Mutating a minibinder against a Pectobacterium ProQ/FINO family protein

Target sequence: MADKEPARTASSAPLTTGLQRISLHQSLSRICSIWPLLWPGWKRRRFRPVVIGIAQQMHQWLKDHPDSPLTHGEIVRVMRFVTNQLGYLEQMTAGASRYDLDGQPATIVTAEEALFSQTRIEAIHKQIALRKANSKECDQREPDRAD

Starting binder, 63 residues: NYSPFEYHVYLMFINMGLSEKEAKEILYDLKTDPKDKELFKSLKEQYKKSKSFEEFYKWFNRL

Folding the sequences together gives this model.
Amino acid sequence: MADKEPARTASSAPLTTGLQRISLHQSLSRICSIWPLLWPGWKRRRFRPVVIGIAQQMHQWLKDHPDSPLTHGEIVRVMRFVTNQLGYLEQMTAGASRYDLDGQPATIVTAEEALFSQTRIEAIHKQIALRKANSKECDQREPDRAD
Amino acid sequence: NYSPFEYHVYLMFINMGLSEKEAKEILYDLKTDPKDKELFKSLKEQYKKSKSFEEFYKWFNRL
Repeated sequence: MADKEPARTASSAPLTTGLQRISLHQSLSRICSIWPLLWPGWKRRRFRPVVIGIAQQMHQWLKDHPDSPLTHGEIVRVMRFVTNQLGYLEQMTAGASRYDLDGQPATIVTAEEALFSQTRIEAIHKQIALRKANSKECDQREPDRAD
Repeated sequence: NYSPFEYHVYLMFINMGLSEKEAKEILYDLKTDPKDKELFKSLKEQYKKSKSFEEFYKWFNRL
């Protein structure tokens, strides 16, 4: 360990230091232990859509529970991970249910929200295609003619 | 003290309901913790693409 740790961030303490931020899986486990109905399939990386503002609710819960091992940074990292999954984004279709912290369908994905999700999906696919095109470009040099 | 990018990340957390202390702590962690390096980079890349704070905030929070 570094020269010393604050007492609240000792190795047995909650994930309150950078050294404890090695595993996204551990952060997901903490979130899904606090809200066990939110993402029942989280261990299989299946994340159903959630209500807009859910991260704000998680942050507010932490402010009300200062002894929790969960940190604000873990919420930020987990929400970015989940909302960047193609499997999450593909479920964000108009009329799909959005679930609250209690696992109840509380709101609906609007057409505008579905369009926003589709734009992000397209950006991800464009990046994949650019990587593929760059690999094909190298292969299309026709090595038997390079001499 | 903050670049425009850093200020807008801070402001994003304020708008999500965090206190100034909490927002400063998260921003500091994002800037300094090696495990947050990819997240911080992705925030910066999206900030550059965004026309406004509202567009950046929606990108972060709308999904």

The site was mostly helical. The binder's first two helices and the loop between them lay against target Q56, H59, K63, H72 and V76, its third helix faced R77 and R80, and its C-terminal tail reached T83, Y88, L89, R98 and F116. All structures and outcomes here were inferred from computer predictions, not measured. Each design added mutations to the best binder so far, called the reference, and was compared with it.

Design 1. K to Y at position 37 and F to Y at position 60 gave a large predicted loss. Binder K37, in helix 3, had no steady contact, and F60, in the tail, only grazed target V76. The mutant could not be placed confidently, and those sparse contacts do not explain why.

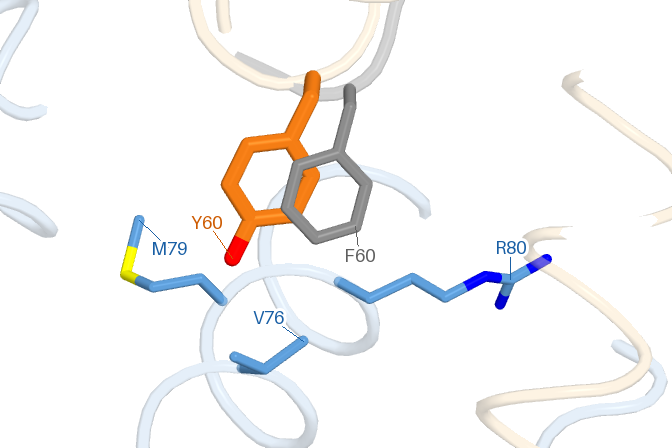
F to Y at position 60 near target V76, M79 and R80, with the old side chain gray, the new one orange and target residues blue. Throughout, dashed lines are the polar contacts of just the one model drawn; a bond that most other predictions lack is treated as absent in the text.

Design 2. N to K at position 15 and E to K at position 38 brought a predicted gain. Neither original residue had steadily touched the target. Binder K15, in helix 1, now brushed target Q56, while K38, in helix 3, sat near the like-charged target R131, hardly an obvious benefit. The gain may have been indirect: binder E22 acquired a hydrogen bond to target H72, and binder I26 packed against target G73. This became the reference.

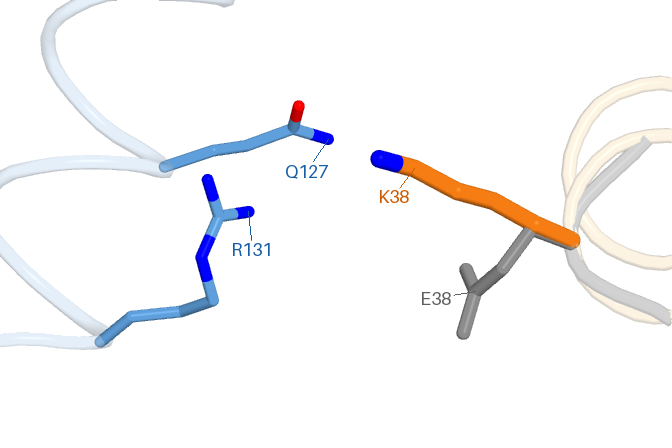
E to K at position 38 near target Q127 and R131, with the old binder laid onto the new pose.

Design 3. With M to Y at position 16 and N to H at position 61, the predicted loss was large. Binder M16, in helix 1, had lightly touched target A55, Q56 and H59, and binder N61 had skimmed target I52. Rigid rings may have fitted poorly there, but no reliable pose emerged to show it.

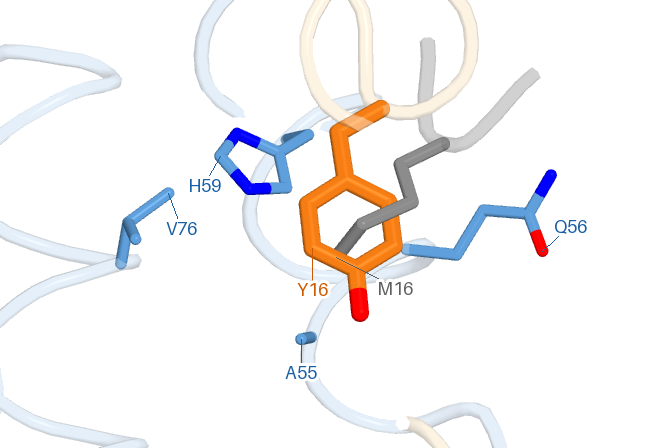
M to Y at position 16 beside target A55, Q56, H59 and V76.

Design 4. E to H at position 22 and L to R at position 63 produced a predicted loss. In helix 2, binder H22 still leaned on target H72 but lacked the glutamate's hydrogen bond. The terminal leucine had nestled against target T83, L89, F116 and S117, its backbone hydrogen-bonding to Y88 and R98. Arginine kept only T83 and Y88, and the neighboring tail residues lost contacts too. A charged side chain probably suited this largely nonpolar patch poorly.

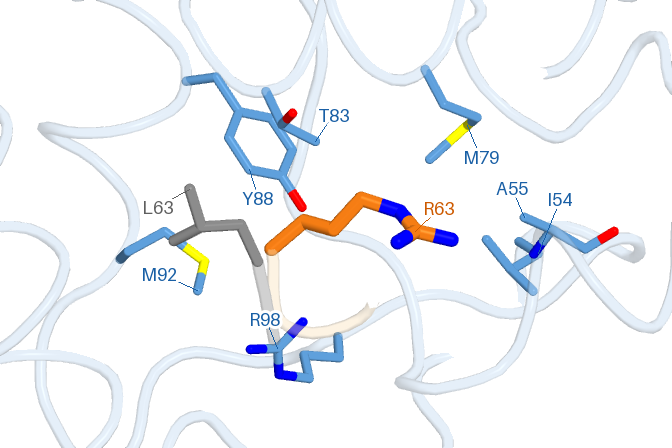
L to R at position 63 among target M79, T83, Y88 and R98.

Design 5. A large predicted loss followed D to Q at position 29 and L to K at position 63. The first removed the charge behind helix 2's salt bridge to target R77, and the second replaced the leucine lying against target L89 and F116 with a cation. Either could explain the lack of a dependable pose.

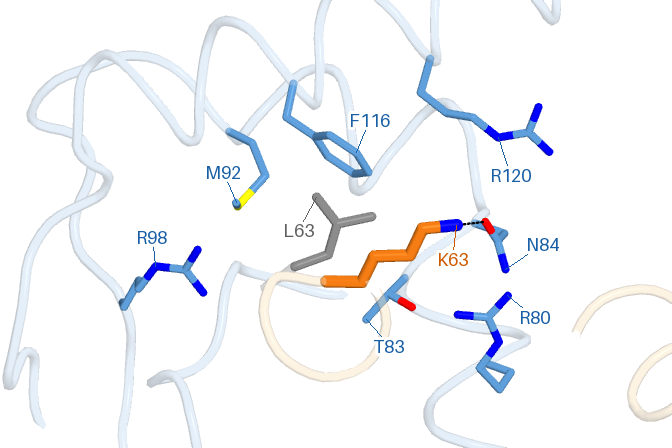
L to K at position 63 near target T83, R98, F116 and R120.

Design 6. M to N at position 16 and S to D at position 19 left the prediction essentially unchanged. Binder N16 traded methionine's light contacts for packing and a hydrogen bond with target Q56, a natural pairing of amides. Loop position 19 just grazed target K63 either way, so the added charge formed no salt bridge. Neither mutation was kept.

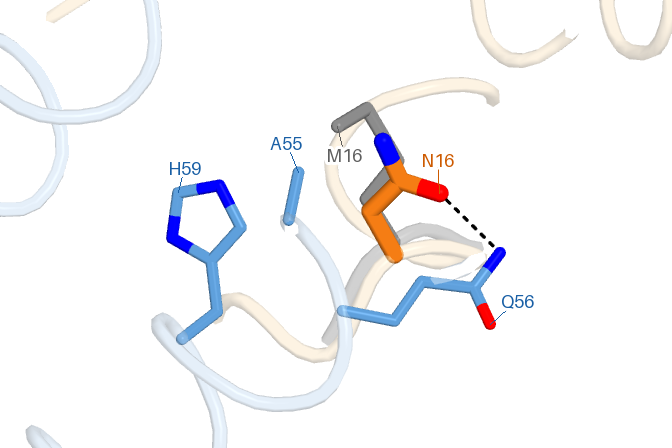
M to N at position 16 beside target A55, Q56 and H59.

Design 7. E to L at position 22 and D to Q at position 36 led to a large predicted loss. Binder E22 had hydrogen-bonded to target H72, and D36, in helix 3, had formed a salt bridge with target R77. Leucine cannot make that hydrogen bond and glutamine lacks the charge, which may be why the pose became uncertain.

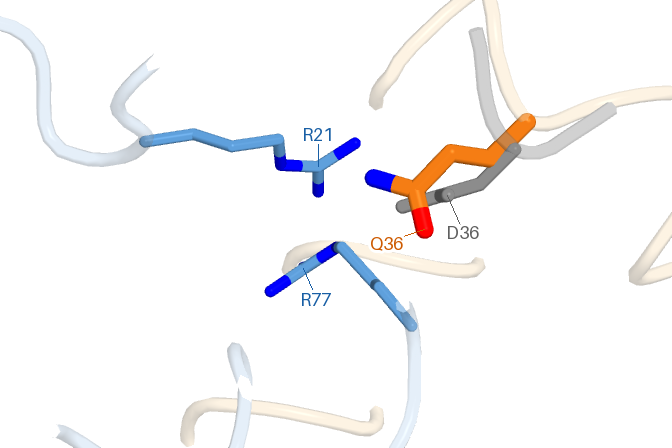
D to Q at position 36 near target R21 and R77, with the variant laid onto the earlier pose.

Design 8. D to G at position 36 and Y to W at position 57 registered a predicted loss. Glycine gave up the salt bridge to target R77, and tryptophan, in helix 4, lost the tyrosine's hydrogen bond to target Q56. The binder shifted, and its D29 also let go of R77. New packing of binder M16 on target H59 apparently did not compensate.

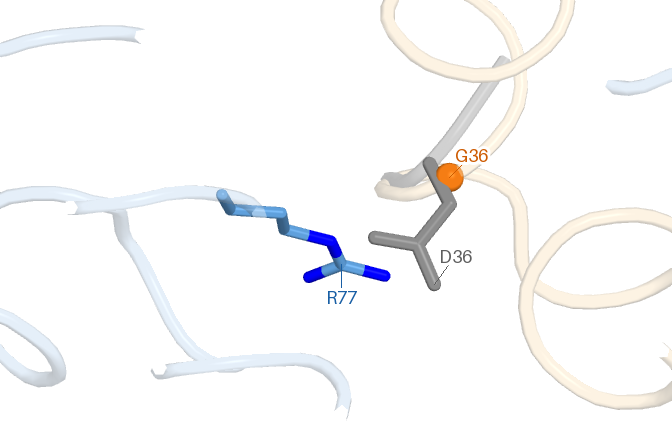
D to G at position 36 beside target R77, with the old binder laid onto the new pose.

Design 9. For D to E at position 36 and L to I at position 63, the result was a large predicted loss. No trustworthy pose was found, although charge and hydrophobicity were conserved. Geometry may have mattered: glutamate reaches farther than the aspartate that paired with target R77, and isoleucine branches closer to the backbone than the leucine against target L89 and F116.

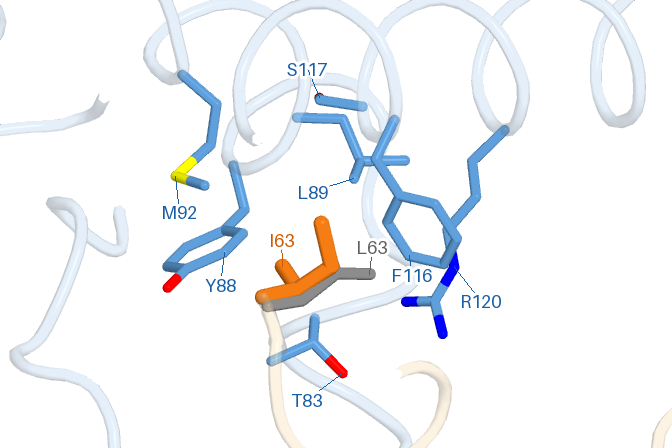
L to I at position 63 among target T83, Y88, L89 and F116.

Design 10. L to F at position 18 and L to P at position 63 caused a large predicted loss. Binder L18, in the loop after helix 1, had packed against target H59 and H72, where a ring might be too bulky. Proline shortens leucine's reach and constrains a backbone that had bonded to target Y88 and R98. The pose was too uncertain to test either idea.

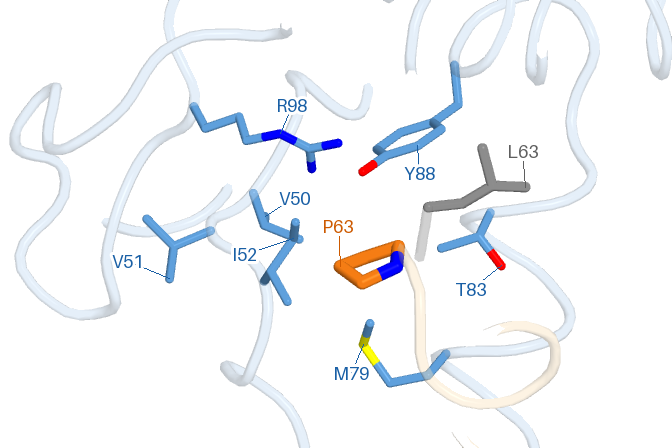
L to P at position 63 near target I52, T83, Y88 and R98.

Design 11. I to A at position 26 and L to F at position 63 came out as a large predicted loss. Binder F63 kept the leucine's contacts and added target R120. In helix 2, however, I26 had covered target H72, G73 and V76, whereas alanine scarcely reached H72. The pose moved, binder D29 lost target R77, and binder W59 swapped target F116 for R80. The lost helix 2 packing is a plausible cause, though it was not isolated.

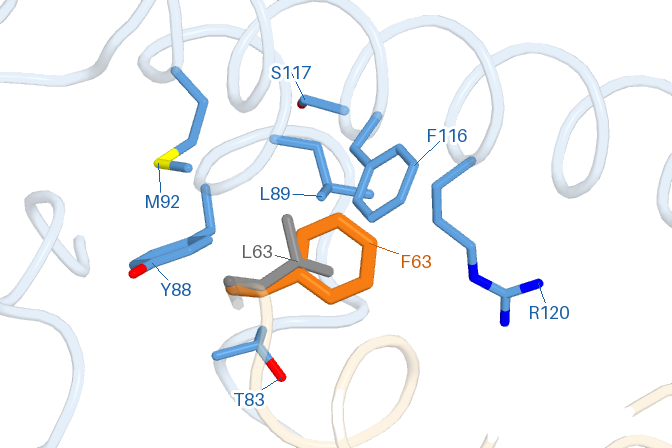
L to F at position 63 among target T83, L89, F116 and R120.

Design 12. F to Y at position 13 and R to A at position 62 ended in a large predicted loss, with no convincing pose. Binder F13, in helix 1, had rested on target V76, a nonpolar partner with little to offer a hydroxyl. Binder R62 had bonded to target R98 through its backbone and packed on target F116, which alanine is probably too short to cover.

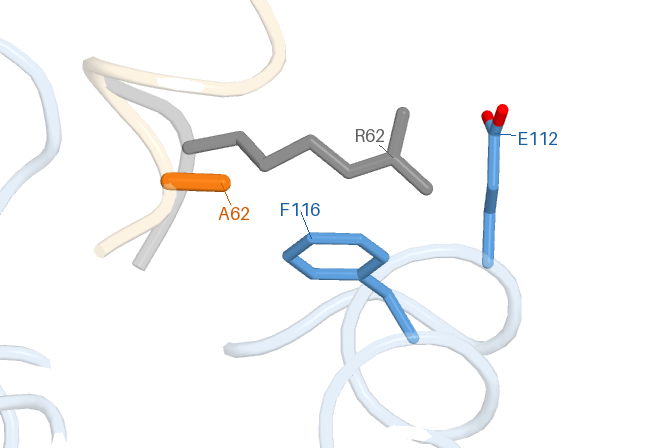
R to A at position 62 near target E112 and F116, with the variant laid onto the earlier pose.

Design 13. L to I at position 39 and S to E at position 42 delivered a large predicted gain. In helix 3, binder L39 had packed only on target R80, while I39 also met R77. Binder S42 had no steady partner, but E42 made a salt bridge with target R80 and a hydrogen bond to N84. This suits arginines, which offer nonpolar stems and charged tips. Binder E22 also paired with target K63, although binder D29 lost its bridge to R77. Both mutations entered the reference.

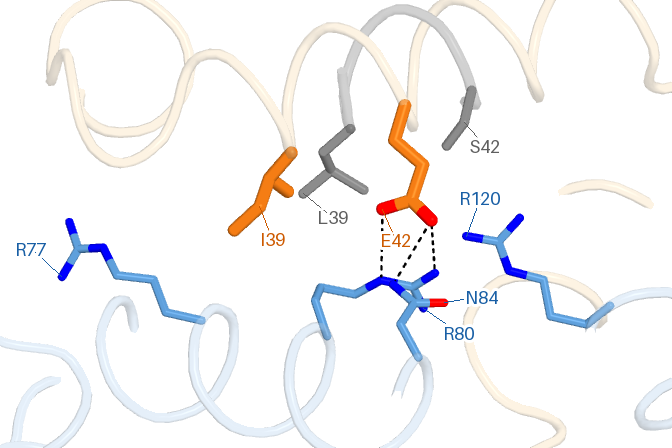
L to I at position 39 and S to E at position 42 with target R77, R80 and N84.

Design 14. L to Y at position 18 and L to I at position 63 resulted in a large predicted loss and no credible pose. Again a ring replaced the leucine against target H59 and H72 while the terminal leucine was changed, so the two effects could not be separated.

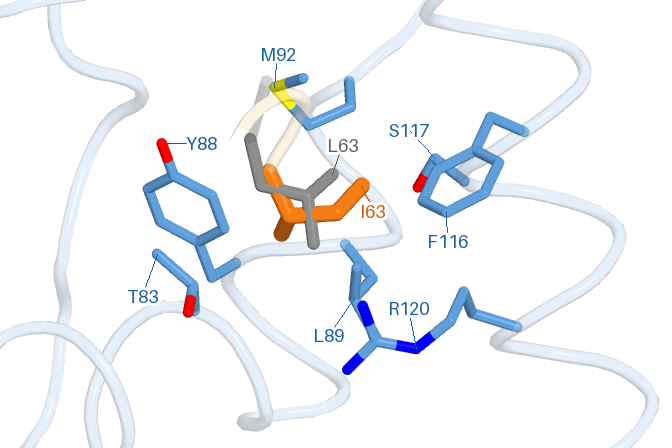
L to I at position 63 beside target T83, L89, F116 and S117.

Design 15. I to V at position 39 and E to D at position 42 incurred a large predicted loss. Each side chain shrank by a methylene. Binder V39 held target R80 but not R77, and D42 lost both the salt bridge to R80 and the hydrogen bond to N84. The right charge and hydrophobicity seemed insufficient without the reach.

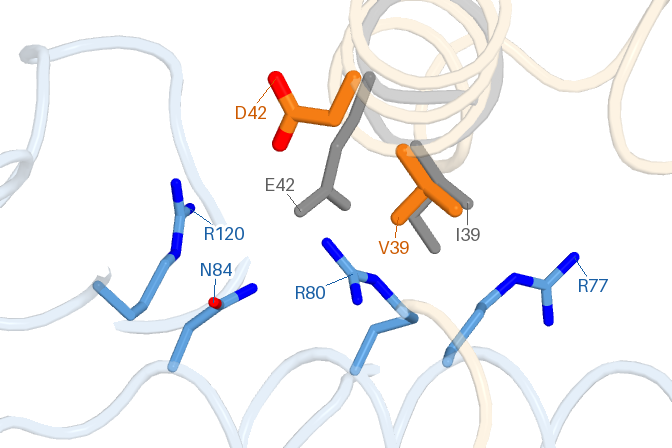
I to V at position 39 and E to D at position 42 near target R77, R80 and N84.

Design 16. W to H at position 59 and F to Y at position 60 yielded a predicted gain. The binder's smaller H59 kept the tryptophan's contact with target F116 but released R80. Binder F60 had also leaned on R80, whereas Y60 packed against target A55 and M79 and hydrogen-bonded to the backbone of V76, something phenylalanine's ring cannot do. The binder shifted, giving helix 1 new packing on target A55, H59 and V76, while binder E22 left target K63 and H72. The same tyrosine had been part of design 1's loss, so its value may depend on the accompanying mutations. This became the reference.

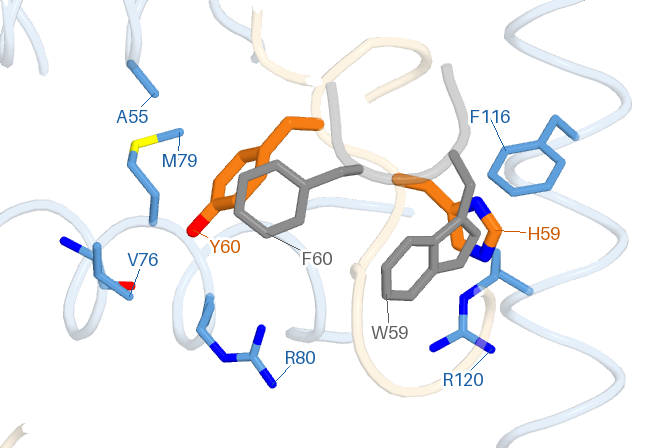
W to H at position 59 and F to Y at position 60 among target A55, V76, M79, R80 and F116.

Design 17. K to Y at position 58 and L to D at position 63 gave a large predicted loss. Binder K58, in the tail, had packed on target R80 despite their like charges, and tyrosine made no steady contact. Binder D63 formed a salt bridge with target R120 and kept T83, but abandoned L89, F116, S117 and the backbone bonds to Y88 and R98. The pose shifted and helix 1 lost packing. The new charge pairing apparently could not replace all that.

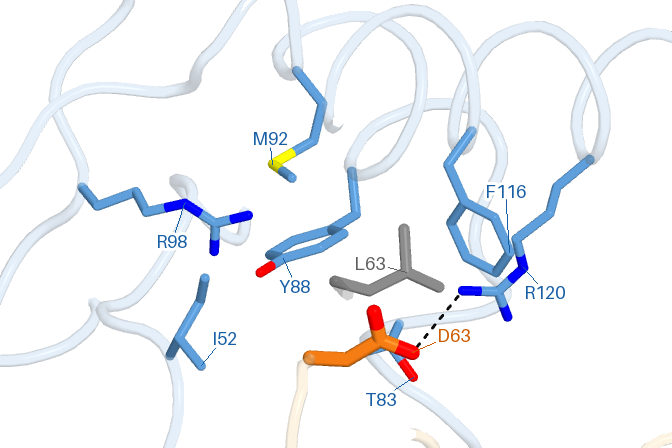
L to D at position 63 near target T83, Y88, R98, F116 and R120.

Design 16 was the best overall, with a confidently modelled interface and a large predicted gain over the start. It carried the mutations of designs 2, 13 and 16.

Final binder: NYSPFEYHVYLMFIKMGLSEKEAKEILYDLKTDPKDKKIFKELKEQYKKSKSFEEFYKHYNRL

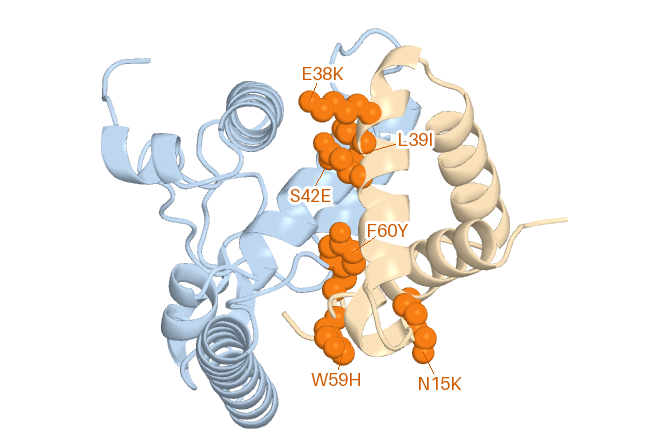
The final complex, with the target pale blue, the binder pale orange and side chains that differ from the start as orange spheres.

For this target, the predictions favor nonpolar side chains at binder positions 12, 13, 18 and 26, covering the surface around target Q56, H59, H72 and V76. Position 16 appeared to accept methionine or asparagine. Along helix 3 they favor isoleucine at 39 and glutamate at 42, long enough to engage the arginines; in the final pose both met target R77, while binder L43, Q46 and F56 held R80. Acids at 22 and 36 also look worth keeping, having ended up hydrogen-bonded to target Q60 and T71, respectively.

In the tail, the predictions favor tyrosine at 60 alongside histidine at 59, and leucine at 63 against target T83, L89 and F116, with its backbone bonded to Y88 and R98. Every design that replaced this leucine showed a predicted loss. The changes to avoid appear to be charge at 63, rings at 18, neutralizing 22 or 36, and shorter side chains at 26, 39, 42 or 62. Since mutations always came in pairs, each single-position preference remains an inference.